A helical minibinder against a BlaI/MecI/CopY family regulator

The surface covered by the binder was formed mostly by helices, with a few loops at its margins. Leucine, isoleucine, methionine and phenylalanine side chains made up its middle, and polar and charged groups lined its edges. It belonged to a BlaI/MecI/CopY family transcriptional regulator from Stappiaceae, of which the sequence below may represent one domain. All structures and outcomes described here were predicted by modelling and, however plausible, have not been confirmed by experiment.

Target sequence: MEQQYAVASSRELRQQRKAAMLLELHEKITEMLVDISPKLTLDEVMIRQIIYIHDAKNIETDINSFPSFIDLNKTSINRKLNKLVELDYIKRTKKGRKYIYNTSDSVLRTEHKNEEGTDIVDPIFDQIVDMIDTLIRE

Starting binder, 63 residues: LSYILRVFEAFIDFLRAYAKENPDYADRADRMIPAMSKAIPEVKDVSRDFDFFDDDDDRDRRG

Structure prediction before any mutation:
């Protein structure tokens, strides 16, 4: 009985650490996507990230999918969605009387150097590789 | 955690295309893609353990 409890607790703690590391990896990947998207404001990156997450979870996204997490009115959200569509970060399709938004295949249209030519992606790549190596070992 | 699995899989596809468009980073992408691919089983394992050890009704057993 005590052995069984100790094994379950030890395994649960290990899995909790791995879950935390996976969330940190997700945050780091998101940070990289923000850093290489210099034409977007933070709000626009957050809106794009929500659409990306919805696509990954097979959740349909319309104008009503951004209520309380995004503290913006619908007019502002719509303006930012239009900008994201214009820049081809997301695509818009009509479904009945409403628009549905999905991530575009052109996520590759990113800048990885600033105007001075300084690489903004390099340190993040190394951090992500190191975090993955730690995850696999543990 | 199935959300994170989808993000990781999509990021692998992104890295393949990114290396093609940015040759200066091909070596880093070539290192990261195998690492991300090796992480996929760990992501799945953690997702199963959460579903298996967590309360069924509130916690993501649909993934």
């Amino acid at each position: 009985m005590e052995q069984q409890y100790a094994v379950a607790s030890s395994r649960e703690l290990r899995q909790q650490r791995k879950a935390a590391m996976l969330l940190e990896l997700h945050e780091k990947i998101t940070e990289m996507l923000v850093d290489i998207s210099p034409k977007l404001t933070l709000d626009e990156v957050m809106i794009r990230q929500i659409i990306y997450i919805h696509d990954a979870k097979n959740i349909e996204t319309d104008i009503n999918s951004f209520p309380s997490f995004i503290d913006l009115n619908k007019t502002s959200i719509n303006r930012k969605l239009n900008k994201l569509v214009e820049l081809d970060y997301i695509k818009r399709t009509k479904k009945g009387r409403k628009y549905i938004y999905n991530t575009s295949d052109s996520v590759l249209r990113t800048e990885h150097k600033n105007e001075e030519g300084t690489d903004i992606v390099d340190p993040i790549f190394d951090q992500i590789v190191d975090m993955i190596d730690t995850l696999i070992r543990e | 955690l199935s959300y994170i699995l989808r993000v990781f899989e999509a990021f692998i596809d992104f890295l393949r295309a990114y290396a093609k468009e940015n040759p200066d980073y091909a070596d880093r992408a070539d290192r990261m893609i195998p690492a991300m691919s090796k992480a996929i089983p760990e992501v799945k394992d953690v997702s199963r353990d959460f579903d298996f050890f967590d309360d069924d009704d509130d916690r993501d057993r649909r993934g």

The binder laid two helices across this surface. The first ran from the target's L23 and H26, past I29 and M32, to the loop residues L108 and H112. The second returned over the target's F125, I128 and I132 toward K18 and Q15. Mutations below are all in the binder, and each mutant was built from, and compared with, the best design so far.

The first mutant, R28K with E42K, was predicted to bind more weakly. In the second helix, R28 had rested against the target's F125 and formed a salt bridge with D122, while E42 had paired with the target's K18 and touched L135. Lysine at 28 kept the charge but lacked the flat guanidinium group, and lysine at 42 put a positive charge where one would face K18. Either could have hurt, but the mutant could not be placed reliably on the target.

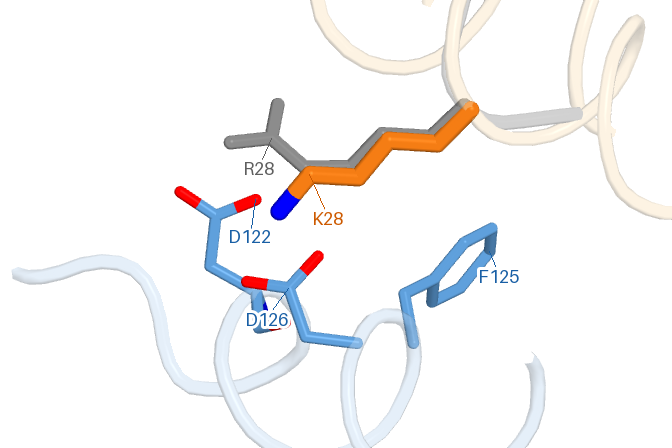
R28K near the target's D122, F125 and D126, with the mutant overlaid on the earlier pose; in the close-ups the old side chain is gray, the new one orange and target residues blue. Only one of the repeated predictions is pictured each time, with dashes for its possible hydrogen bonds; the discussion ignores those that don't recur across predictions.

F14G and M32L together were also predicted to impair binding. The binder's F14, in the first helix, had leaned on the target's L108, and its M32, in the second, on F125 and I128. Again the model found no convincing arrangement of the complex. Glycine removes the whole aromatic side chain and tends to destabilize a helix, which made F14G the more natural suspect.

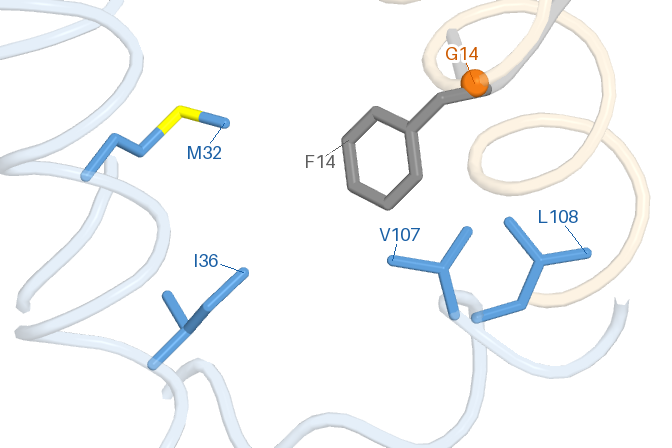
F14G, overlaid on the earlier pose, with the target's M32, I36, V107 and L108.

Paired with E42V, M32L was predicted to improve binding. The binder's L32 retained the contacts with the target's F125 and I128 and added V129, a hydrophobic patch suited to leucine. V42 gave up the salt bridge with the target's K18 but stayed against L135, so that charge pair was evidently dispensable. The individual contributions were not separated, although leucine's acceptance here strengthened the suspicion of F14G. This mutant became the best design so far.

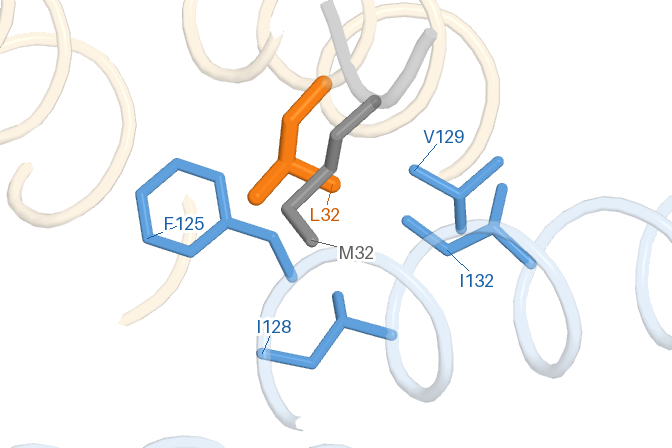
M32L among the target's F125, I128, V129 and I132.

With V7T and L32I, predicted binding was weaker. V7, in the first helix, had lain against the target's H26, whereas threonine only grazed I53, and the neighboring binder residue F8 lost its own contact with H26. I32 met the same target residues as leucine had. The visible damage was therefore around H26, though a cost from isoleucine's branching close to the helix backbone could not be excluded.

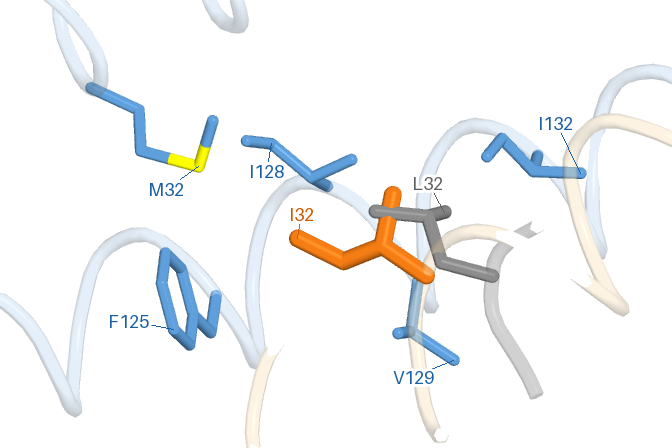
L32I with the target's M32, F125, I128, V129 and I132.

The mutant carrying Y25S and F53L ranked worse. From the loop between the helices, Y25 had reached the target's H112 and V121 and hydrogen-bonded to D119. F53, in the binder's tail, had touched the target's L23. Neither smaller replacement held a lasting contact, and the binder also lost a hydrogen bond from Y18 to H112 and a salt bridge from D49 to R11. Both ends of the interface appeared to have loosened.

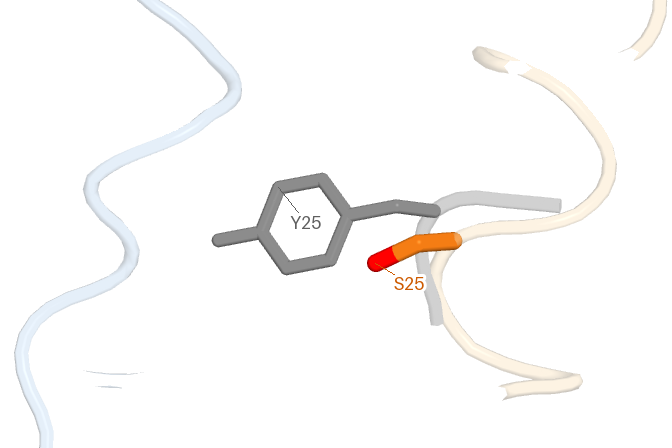
Y25S, with the earlier binder overlaid on the new pose and no target residue near enough to be drawn.

F11N combined with F50Q was expected to reduce affinity. F11, midway along the first helix, had sat among the target's I29, M32 and I128. Asparagine kept I29 and found a hydrogen bond to Q49, but left the other two. In the tail, F50 had covered the target's Q15, Q16 and A19, while glutamine merely brushed A19. Elsewhere the binder's L15, Y18 and N22 gained contacts, but F8 lost the target's L22 and H26, and Y18 lost F125. New hydrogen bonds apparently did not repay the lost hydrophobic burial.

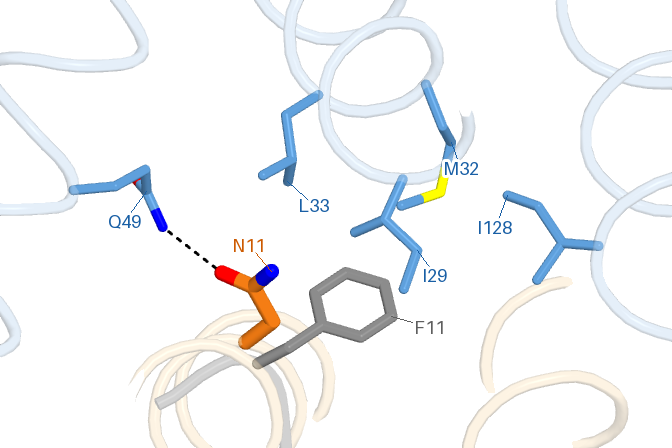
F11N with the target's I29, M32, L33, Q49 and I128.

F50I and D56Q, both in the tail, left predicted binding essentially unchanged and were not retained. Isoleucine gave up the phenylalanine's contacts with the target's Q15, Q16 and A19, and position 56 had no persistent partner before or after. The ring at 50 thus seemed to matter little, which pointed toward F11N as the larger problem in the previous mutant.

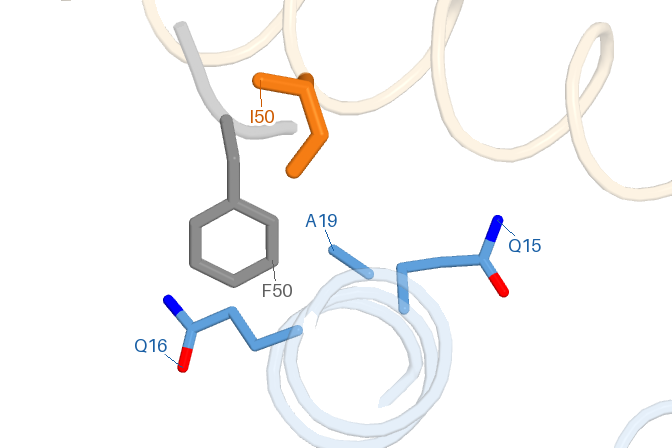
F50I beside the target's Q15, Q16 and A19.

A17I with L32F was predicted to bind far more weakly. A17, in the first helix, had met the target's L108, and L32 had fitted against F125, I128 and V129. Both mutations added bulk where the proteins already touched, so crowding was a plausible cause, but the modelled complex was too uncertain to locate any clash.

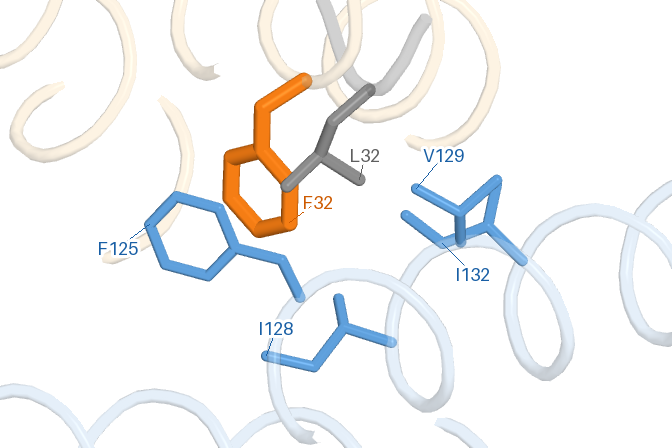
L32F with the target's F125, I128, V129 and I132.

Predicted binding also weakened with Y25H and R62L. Histidine at 25 still touched the target's H112 but lost V121 and the hydrogen bond to D119. Position 62, near the tail's end, made no sustained contact in either form. As with serine, the likely explanation was that a shorter side chain could not reach everything that the tyrosine ring and hydroxyl had.

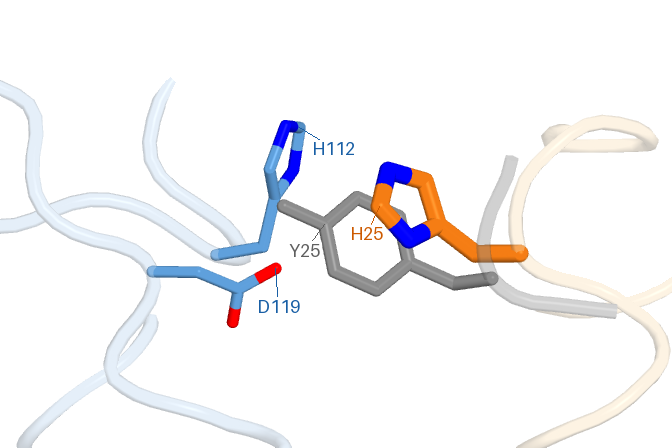
Y25H near the target's H112 and D119, with the earlier binder overlaid on the new pose.

The mutant with Y18W and A35H was predicted to bind more tightly. Y18, late in the first helix, had touched the target's H112 and F125 and hydrogen-bonded to H112. Tryptophan left H112, kept F125 and spread its larger ring to the target's M32 and T110. In the second helix, H35 preserved alanine's contact with the target's I132, reached V129 and hydrogen-bonded to D133. The binder's I4 shifted from H26 to L22, and N22 lost its hydrogen bond to H112. Broader coverage probably outweighed these losses, and both mutations were carried forward.

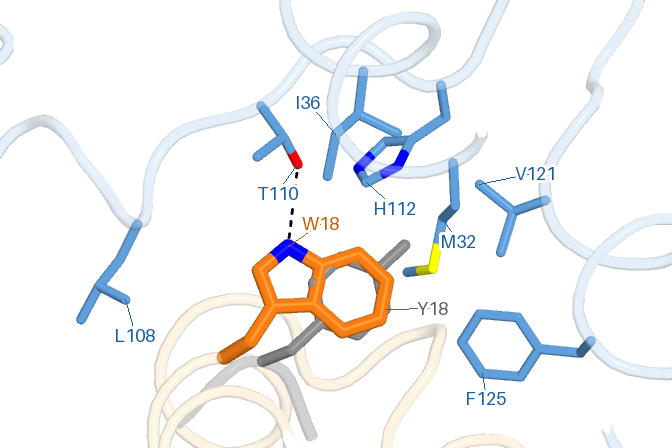
Y18W among the target's M32, I36, L108, T110, H112, V121 and F125.

A17V and M36F were expected to reduce affinity sharply. V17 touched the target's L108 as alanine had. F36, in the second helix, kept methionine's contacts with I29 and I132 and added I128, while the binder's I4 lost L22. These changes did not explain so large a drop. Still, this was another mutant that enlarged position 17 and put a rigid ring in place of an aliphatic side chain, so poor fit at either site was possible.

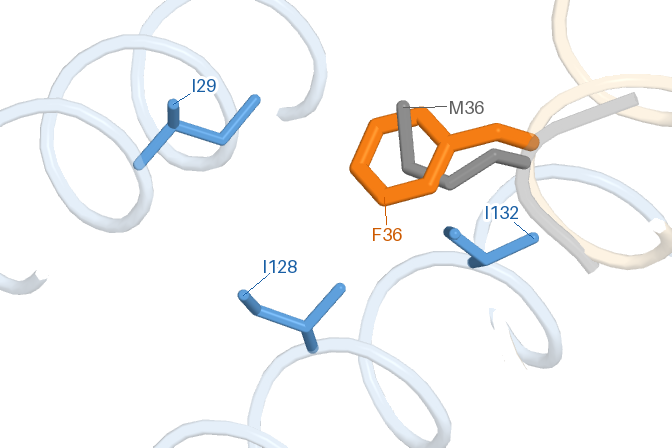
M36F with the target's I29, I128 and I132.

I4L together with F14W was expected to enhance affinity. Near the start of the first helix, L4 contacted the target's H26 where isoleucine had contacted L22. F14 by now lay against the target's L33, Y52 and L108, and tryptophan kept these while extending to M32, I36 and T110. This largely nonpolar site seemed to have room for a bigger ring, although leucine may also have helped. The pair entered the best design so far.

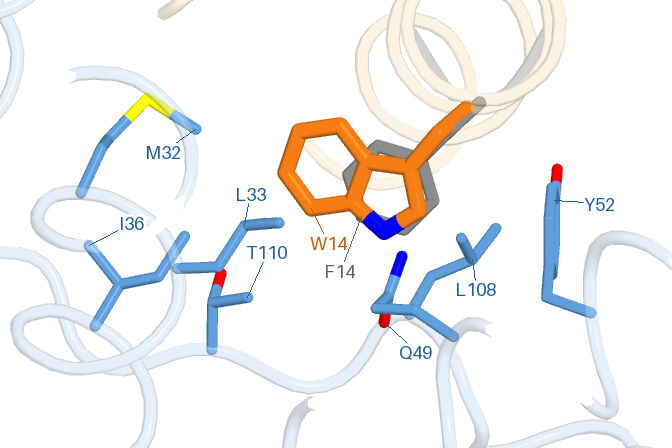
F14W among the target's M32, L33, I36, Q49, Y52, L108 and T110.

A10V with N22A ranked far worse. A10, in the first helix, had faced the target's I53, and N22, in the connecting loop, had touched H112. No dependable binding mode emerged for the mutant. Valine may have been too bulky for a close approach to I53, or alanine may have deprived the loop of a useful polar side chain.

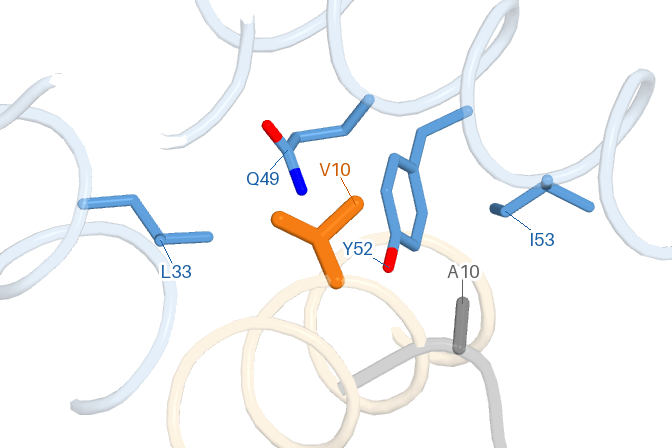
A10V, overlaid on the earlier pose, with the target's L33, Q49, Y52 and I53.

For V7Q and N22H, predicted binding was stronger. Q7 kept valine's contact with the target's H26, added a hydrogen bond to it and reached I53. Threonine had not managed this, suggesting that a polar group here needed a longer side chain. H22 stayed against the target's H112 and formed hydrogen bonds to T110 and the backbone of L108. The binder's Y3 also gained a hydrogen bond to H54, while W14 lost the target's M32. Both mutations supplied plausible polar partnerships, and both were kept.

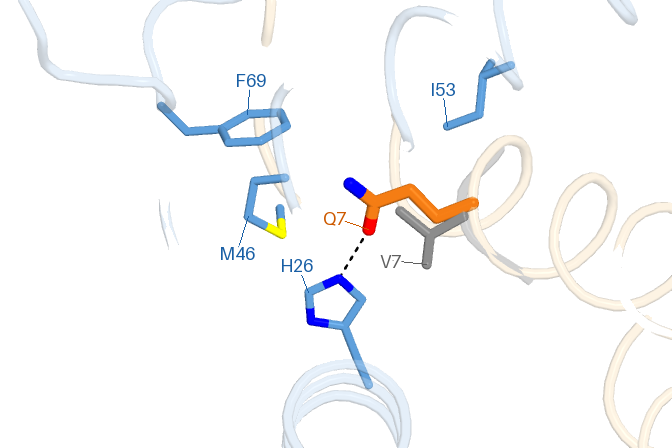
V7Q with the target's H26, M46, I53 and F69.

The reversion W18Y, accompanied by K20R, was predicted to impair binding. In this background W18 had hydrogen-bonded to the target's T110 and lain against H112 and F125. Tyrosine kept F125 but traded the other interactions for a hydrogen bond to H112. Position 20, in the same helix, engaged the target steadily as neither lysine nor arginine, so the loss most likely came from removing tryptophan.

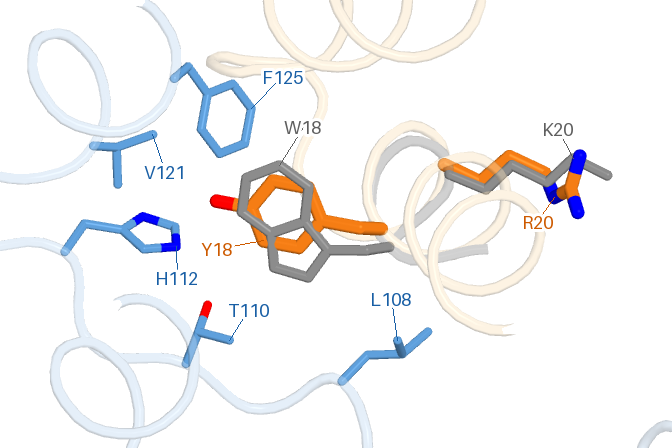
W18Y and K20R, shown with the target's L108, T110, H112, V121 and F125.

The reversion H35A, with R61F in the tail, ranked about the same and was not adopted. Alanine kept the target's I132 but lost V129 and the hydrogen bond to D133, and position 61 had no stable contact either way. The binder's D49 gained a contact with Q15, while the Y3 bond to H54, the Q7 contact with I53 and a salt bridge from E9 to K57 disappeared. Histidine at 35 therefore seemed optional, further suggesting that Y18W had driven their joint improvement.

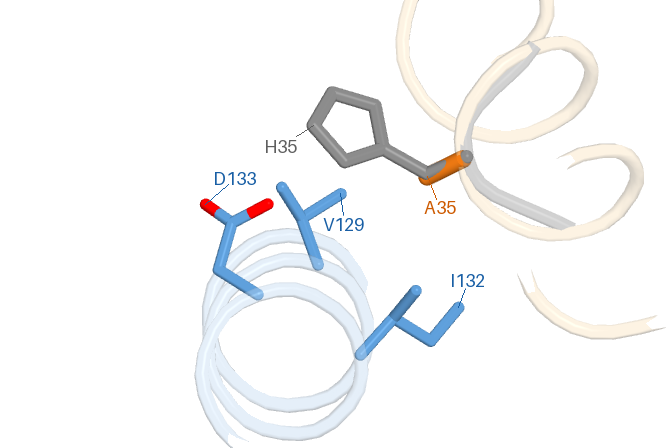
H35A with the target's V129, I132 and D133.

The best design overall carried I4L, V7Q, F14W, Y18W, N22H, M32L, A35H and E42V. It ranked far better than the starting binder, and its interface was predicted with confidence.

Final binder: LSYLLRQFEAFIDWLRAWAKEHPDYADRADRLIPHMSKAIPVVKDVSRDFDFFDDDDDRDRRG

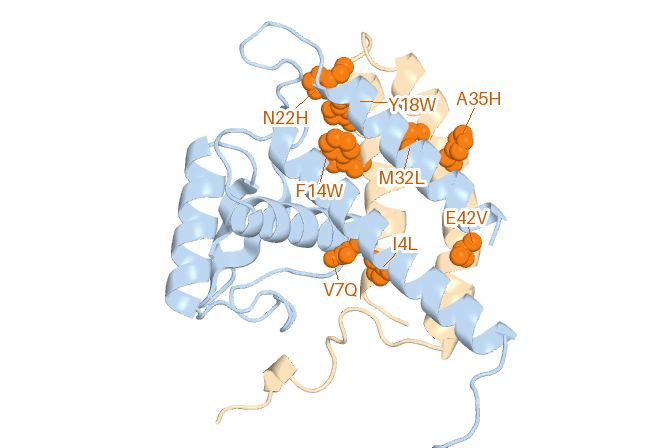
The final complex, with the target in pale blue, the binder in pale orange and side chains that differ from the start as orange spheres.

For this target, the predictions favored large aromatic side chains along the binder's first helix: phenylalanine at 11 against the target's I29 and M32, tryptophan at 14 among L33, I36, Y52 and L108, and tryptophan at 18 beside T110, H112 and F125. The second helix fared best with leucine at 32 and methionine at 36 over the target's hydrophobic face from F125 to I132, with valine accepted at 42. At the edges, the preferred residues were long enough to combine packing with a polar bond: glutamine at 7 for the target's H26, histidine at 22 for T110 and the L108 backbone, tyrosine at 25 for D119 and arginine at 28 for D122. Positions 35 and 50 appeared more forgiving.

Because mutations came in pairs, these assignments remained inferences. With that caution, the predictions argued against shrinking the binder's aromatics at 11, 14, 18 and 25, and against placing lysine opposite the target's K18. The largest predicted losses came in mutants that enlarged the binder's alanines at 10 or 17, alongside phenylalanine at 32 or 36 or alanine at 22.